Mutations in a minibinder designed against bacterial bis(5'-nucleosyl)-tetraphosphatase

A tyrosine on one strand of the target, bacterial bis(5'-nucleosyl)-tetraphosphatase [asymmetrical], lay where distant parts of the binder's chain converged. The starting 67-residue minibinder reached it with both its N-terminal loop and the loop after helix 2.

Target sequence: MLHEKSCGAIVYRKYHGNTEILLIKHINSGHWSFPKGHVEKGETEIETARREIMEETSIDVIIDPTFRETVTYSPKKDTVKVVVYFLAKAKNVDFSPQEGEIAEIRWVDISYAGNILSYENDRTIVAKAKSAIKENH

Starting binder: GDDDPDFPRKNAELSDAVARVAVRELFEEEGMTAAQAIAKLRRQAEGFSPETLAKLLRIVREIEAEQ

Structure prediction before any mutation:
Amino acid sequence: MLHEKSCGAIVYRKYHGNTEILLIKHINSGHWSFPKGHVEKGETEIETARREIMEETSIDVIIDPTFRETVTYSPKKDTVKVVVYFLAKAKNVDFSPQEGEIAEIRWVDISYAGNILSYENDRTIVAKAKSAIKENH
Amino acid sequence: GDDDPDFPRKNAELSDAVARVAVRELFEEEGMTAAQAIAKLRRQAEGFSPETLAKLLRIVREIEAEQ
């Protein structure tokens, strides 16, 4: 059975009264999305998300486990993939893109993220994240 | 690592067996009703070919009817 699982997060910070989120551009596809990666043996979803965000961007985070959104899609023949996205507050702001995988990283005002994101599924998730961040002050 | 350059896939096919597992995961691991599963699959239609989406929606209804 062909089943893939990745975990990541909408990583945010507060900057001059605005909320910014961390978006990445993939080298091979040129697509903009949230940081994420495949679950490794023995990892929880939160462990995977935190590790992949650190590997891809050098940003450490505090994961909010109560915000959990999933995307299900078929990335290739006879395969279903689930991506689990958390909300995460950034502990540091200076990013470094992972060599060979990440072409570009940006802090983007959450209100404009939909203009940059490549997928409608991700635009839906960022709208939910914006509401969740607003409620937590 | 986690780049899916063929997403969305227009002609990607799922076997009935893989599609049934995917639908059962929506019911069991995500705790969805059939109505919620249908709504999610339609919302995330970008991630499937039209043929695969139709198969998934049919299978949701089949599994619901078995209960």

All structures and binding outcomes were computational predictions, not measurements. Each mutant was made from, and compared with, the best design so far, called the baseline. Only mutants that ranked higher were carried forward.

Mutant 1. F7R+V21A replaced a loop phenylalanine lying against target Y73 and Y119 and a helix 1 valine touching target M1. The mutant ranked about level with the baseline. Neither new residue held a steady contact, suggesting that the old contacts contributed little at this stage.

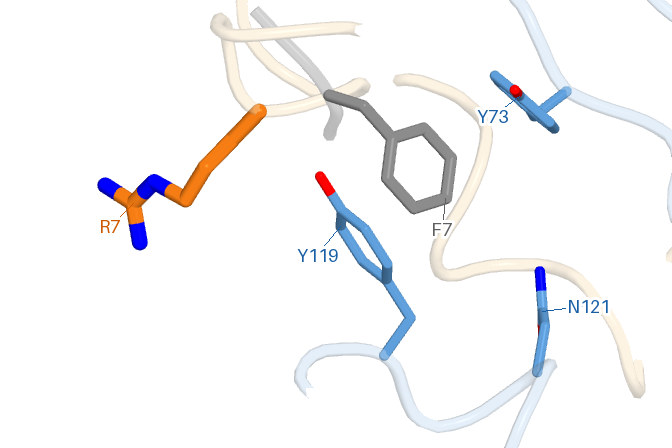
F7R near target Y73, Y119 and N121, with the old side chain gray, the new one orange and target residues blue. Each close-up shows one of several predicted models, with close polar atoms joined by dashes; the text goes by what most predictions agree on, which may be fewer bonds.

Mutant 2. E13L+R43Q changed a loop glutamate, hydrogen-bonded backbone to backbone with target D78, and a helix 2 arginine that grazed target N121. It ranked higher and became the baseline. L13 kept the backbone bond, while Q43 only brushed target N121, T124 and K128. These contacts did not explain the gain.

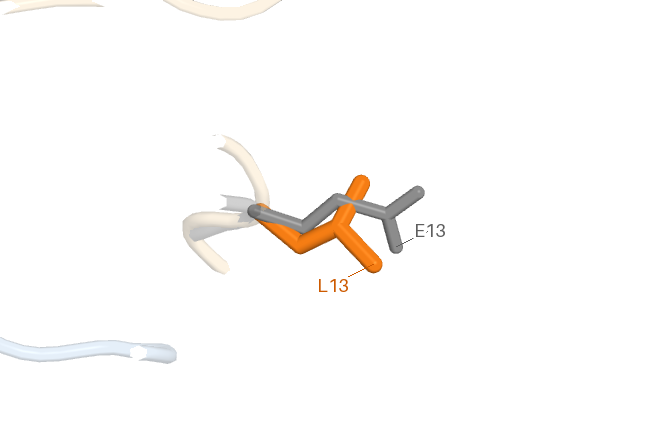
E13L, with no target residue close enough to draw.

Mutant 3. In V18Q+I38M, the helix 1 valine had rested against target D78 and V80, whereas I38 in helix 2 had no steady target contact. The pair ranked lower. Q18 met target L2 and D78, and M38 stayed off the interface. A longer, polar side chain may have fitted position 18 poorly, although an effect of M38 could not be excluded.

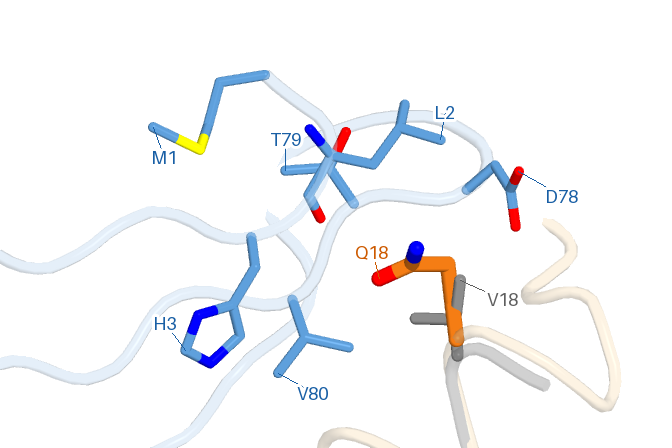
V18Q among target M1, L2, H3, D78, T79 and V80.

Mutant 4. F7L+Q44L removed the ring beside target Y73 and Y119, along with a helix 2 glutamine that hydrogen-bonded to the target backbone at T70 and T72 and touched V71 and N121. This mutant ranked far lower and could not be placed reliably on the target. Leucine lacks the amide needed for those bonds, a plausible cause, though Q44L was not tested alone.

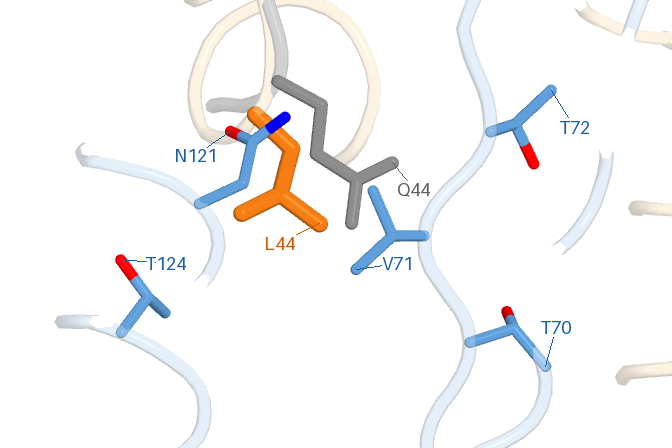
Q44L laid onto the earlier design's pose, beside target T70, V71, T72 and N121.

Mutant 5. L13K put a charge on the loop residue whose backbone bonded to that of target D78. The ranking was essentially unchanged. K13 made the same bond, as expected of a contact that did not involve the side chain.

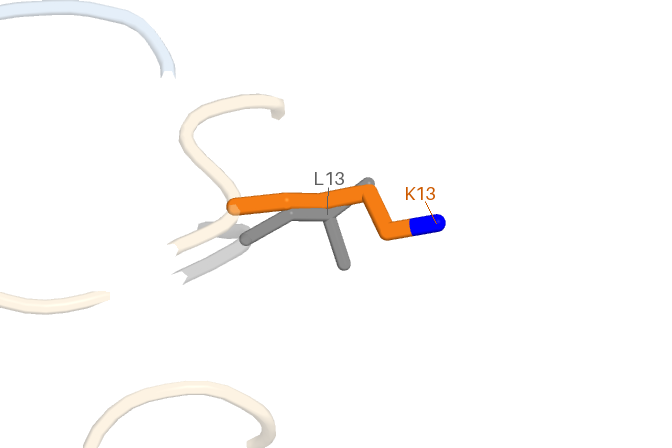
L13K, with no target residue within drawing range.

Mutant 6. E25Y exchanged a helix 1 glutamate that hydrogen-bonded to target H3. The tyrosine ranked higher and was retained. Y25 lay against target H3 and V82, while binder E30 lost contact with target T70. The broad ring probably covered this histidine and valine surface better than a carboxylate could.

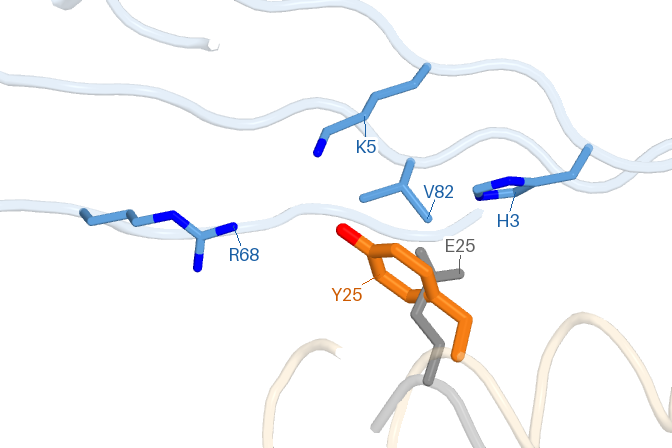
E25Y beside target H3, K5, R68 and V82.

Mutant 7. R9Y+V18W placed aromatic rings at a loop position that grazed target P75 and a helix position touching target L2, D78 and T79. The result ranked far below the baseline. Y9 only skimmed target S74, W18 met target M1, L2 and D78, and binder L14 lost target T79. The bulky indole may have disturbed the neighboring packing, but its effect was not isolated.

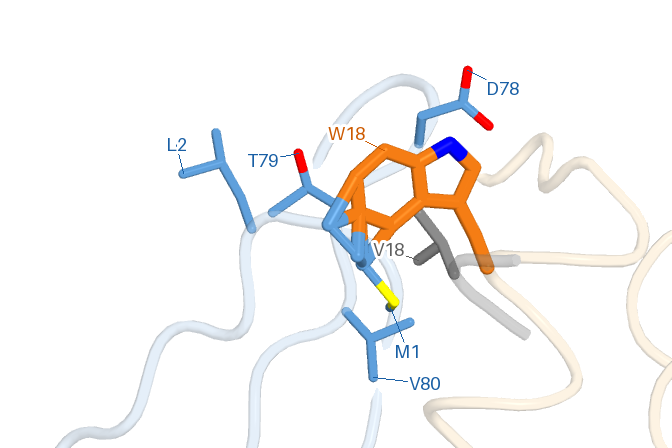
V18W among target M1, L2, D78, T79 and V80.

Mutant 8. D2P+R9N altered the N-terminal loop. D2 had hydrogen-bonded to target S6, touched K36 and G37 and formed a salt bridge with K81, while binder R9 grazed target P75. The mutant ranked about the same. P2 scarcely reached target E101, but N9 gained a backbone bond with target S74 and contact with P75. Binder F7 also reached target S29 and H31, and binder P8 met target Y73. These gains may have offset the loss of the aspartate.

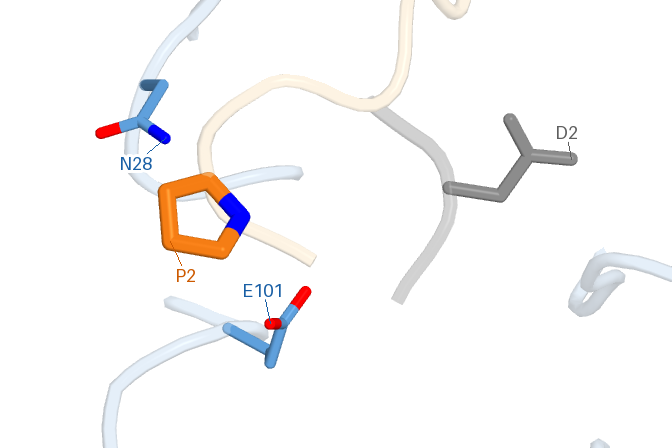
D2P near target N28 and E101, with the old binder laid onto the new pose.

Mutant 9. E46H replaced a helix 2 glutamate that lay against target Y119 and E120 and hydrogen-bonded to the backbone of E120 and N121. Histidine ranked lower. It kept only the packing against target E120, and binder G1 and V18 lost contacts with target E101 and T79, respectively. A carboxylate probably better suited the exposed backbone NH groups at the start of this target helix.

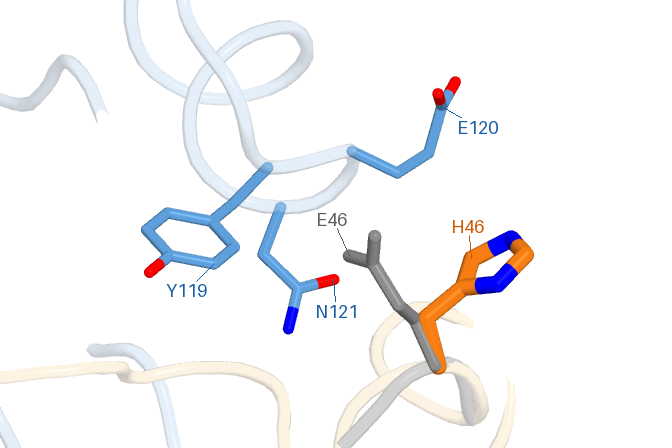
E46H beside target Y119, E120 and N121.

Mutant 10. D3E+F7W enlarged two loop residues. D3 had touched target H26 and hydrogen-bonded to N28 and S29, and binder F7 had contacted target Y73 and Y119. The ranking held roughly steady. E3 preserved the aspartate's contacts and engaged target N28 further, binder D2 reached target H38, and W7 made no lasting contact. Either acid appeared able to serve at position 3.

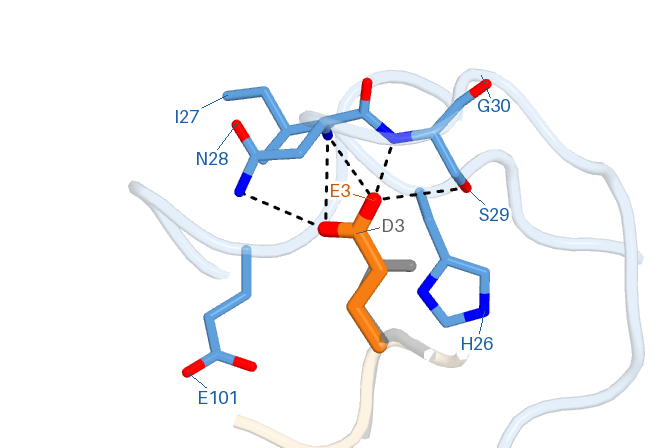
D3E near target H26, I27, N28, S29 and E101.

Mutant 11. F7R+V18A changed the phenylalanine against target Y73 and Y119 and the valine against target L2, D78 and T79. The combination ranked higher, and both mutations were kept. R7 lay along both tyrosines, and A18 touched only target D78. Arginine can pair favorably with aromatic rings, but it had not held these contacts in mutant 1. The gain may therefore have depended on the smaller A18 or on the changed baseline.

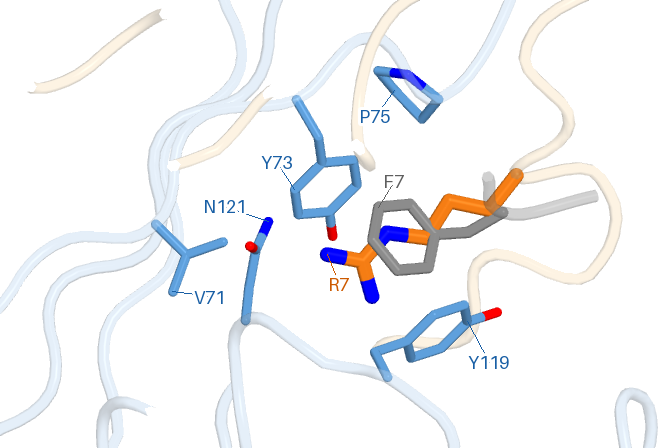
F7R among target V71, Y73, P75, Y119 and N121.

Mutant 12. V21M lengthened a helix 1 side chain resting on target M1 and H3. It ranked lower. M21 kept only a glancing contact with target H3, although binder D4 and R9 gained packing against target K81 and P75, respectively. The flexible methionine seemed to fit this spot less well than a compact residue.

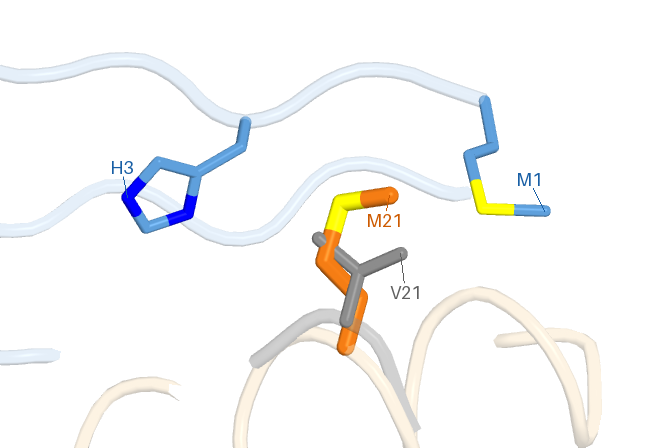
V21M beside target M1 and H3.

Mutant 13. D6N neutralized a loop aspartate in marginal contact with target P75. The amide ranked below the acid. N6 had no steady target contact, and so small a change in contacts did not account for the drop. The charge may have helped to shape the loop.

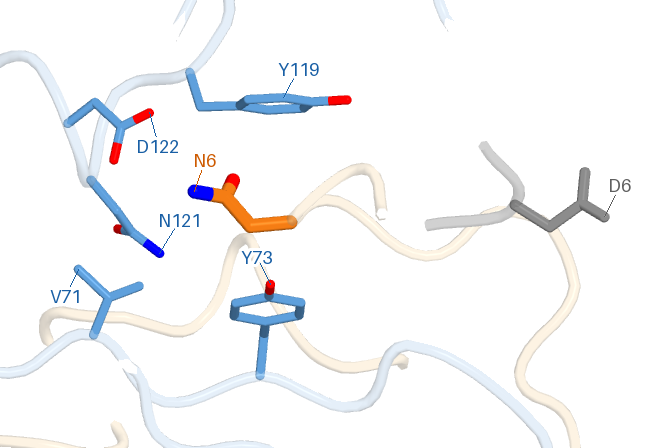
D6N near target V71, Y73, Y119, N121 and D122, with the old binder laid onto the new pose.

Mutant 14. N11D+Q44T changed a loop asparagine with no steady target contact and the glutamine bonded to the backbone of target T70 and T72. The mutant ranked far lower, and its position on the target was uncertain. Threonine was probably too short to replace the amide. Together with mutant 4, this implicated Q44 as an anchor, although both mutants carried a second mutation.

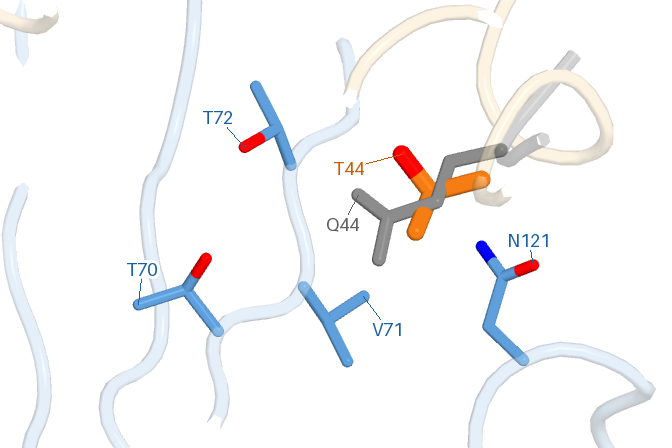
Q44T beside target T70, V71, T72 and N121.

Mutant 15. T52S+E64A altered two helix 3 residues, neither in steady contact with the target. It ranked higher and replaced the baseline. Both new residues remained off the interface, while binder F48 gained target V80 and binder L13 lost its backbone bond to target D78. Any benefit was presumably indirect.

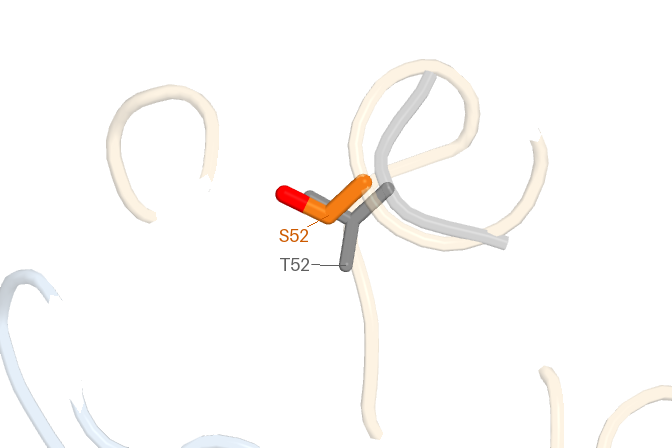
T52S, with no target residue near enough to show.

Mutant 16. R7G+Y25E removed an arginine that lay against target Y73 and Y119 and now formed a salt bridge with D122, plus a tyrosine that touched target H3 and V82 and hydrogen-bonded to K5. The pair ranked far lower. G7 only brushed the target, E25 kept target H3 alone, and binder D4 lost its packing against target Y73. New contacts from binder P8, R9 and A12 evidently did not compensate. Lost packing and a more flexible loop may both have contributed.

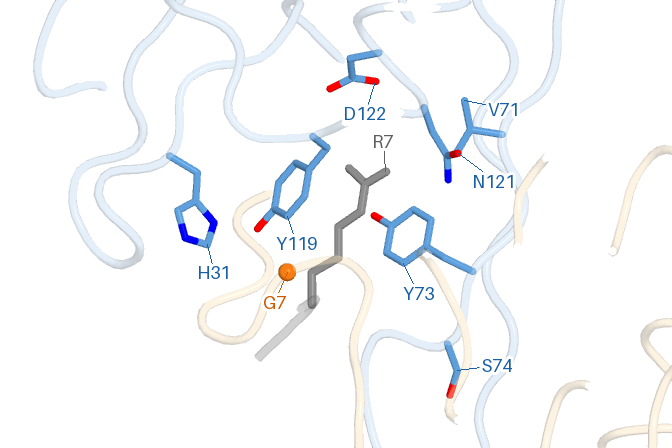
R7G among target H31, Y73, S74, Y119 and D122.

Mutant 17. D4W replaced a loop aspartate that hydrogen-bonded to target Y73, touched P75 and formed a salt bridge with K81, while lying near the like-charged target E4. Tryptophan ranked lower. W4 settled instead against target V71, Y73, Y119 and N121, and contacts shifted elsewhere, with binder F48 losing target V80. The salt bridge and hydrogen bond apparently mattered more than the new aromatic packing.

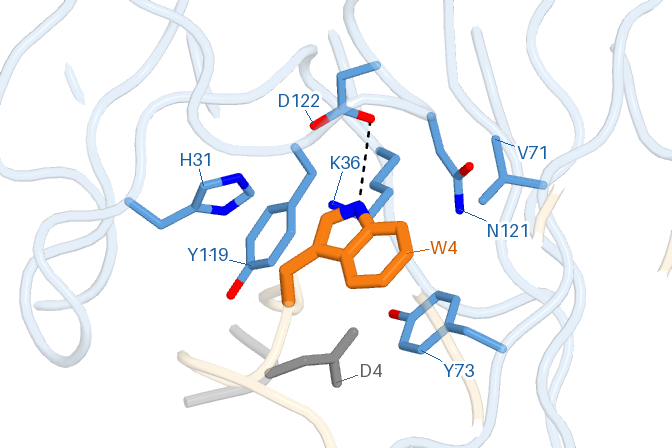
D4W among target H31, K36, V71, Y73, Y119 and N121.

The best design was mutant 15, which carried F7R+E13L+V18A+E25Y+R43Q+T52S+E64A. It ranked far higher than the starting binder, and its interface was predicted with confidence.

Final binder: GDDDPDRPRKNALLSDAAARVAVRYLFEEEGMTAAQAIAKLRQQAEGFSPESLAKLLRIVREIAAEQ

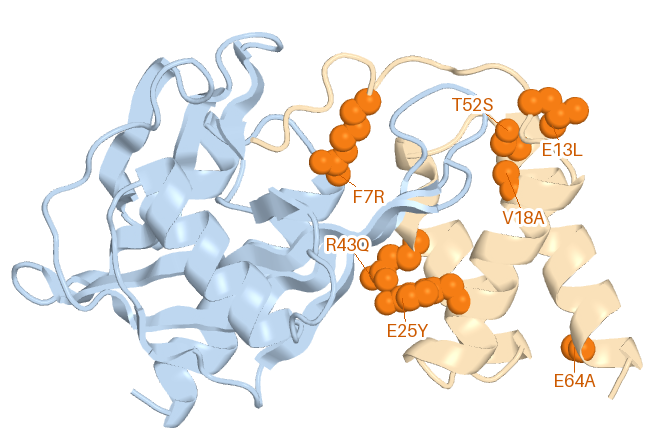
The final complex, with the target pale blue, the binder pale orange and side chains that differ from the start as orange spheres.

Overall, the predictions favored a binder that hydrogen-bonded to exposed target backbone. In helix 2, this meant glutamine at position 44 for target T70 and T72, and glutamate at 46 for target E120 and N121. Binder K40, G47 and F48 also lined target T70 to S74 but were never varied. In the N-terminal loop, the favored pattern was an acid at 3 for target N28 and S29, aspartate at 4 for target Y73 and K81, and aspartate at 6. Arginine at 7 suited target Y73, Y119 and D122 in the later designs. Helix 1 did best with an aromatic ring at 25 against target H3 and V82, and compact side chains at 18 and 21, while loop position 13 tolerated either leucine or lysine.

For predicted binding, the changes to avoid were replacing Q44 or E46, removing the charge at binder positions 4 or 6, enlarging positions 18 or 21, and giving up R7 and Y25 together.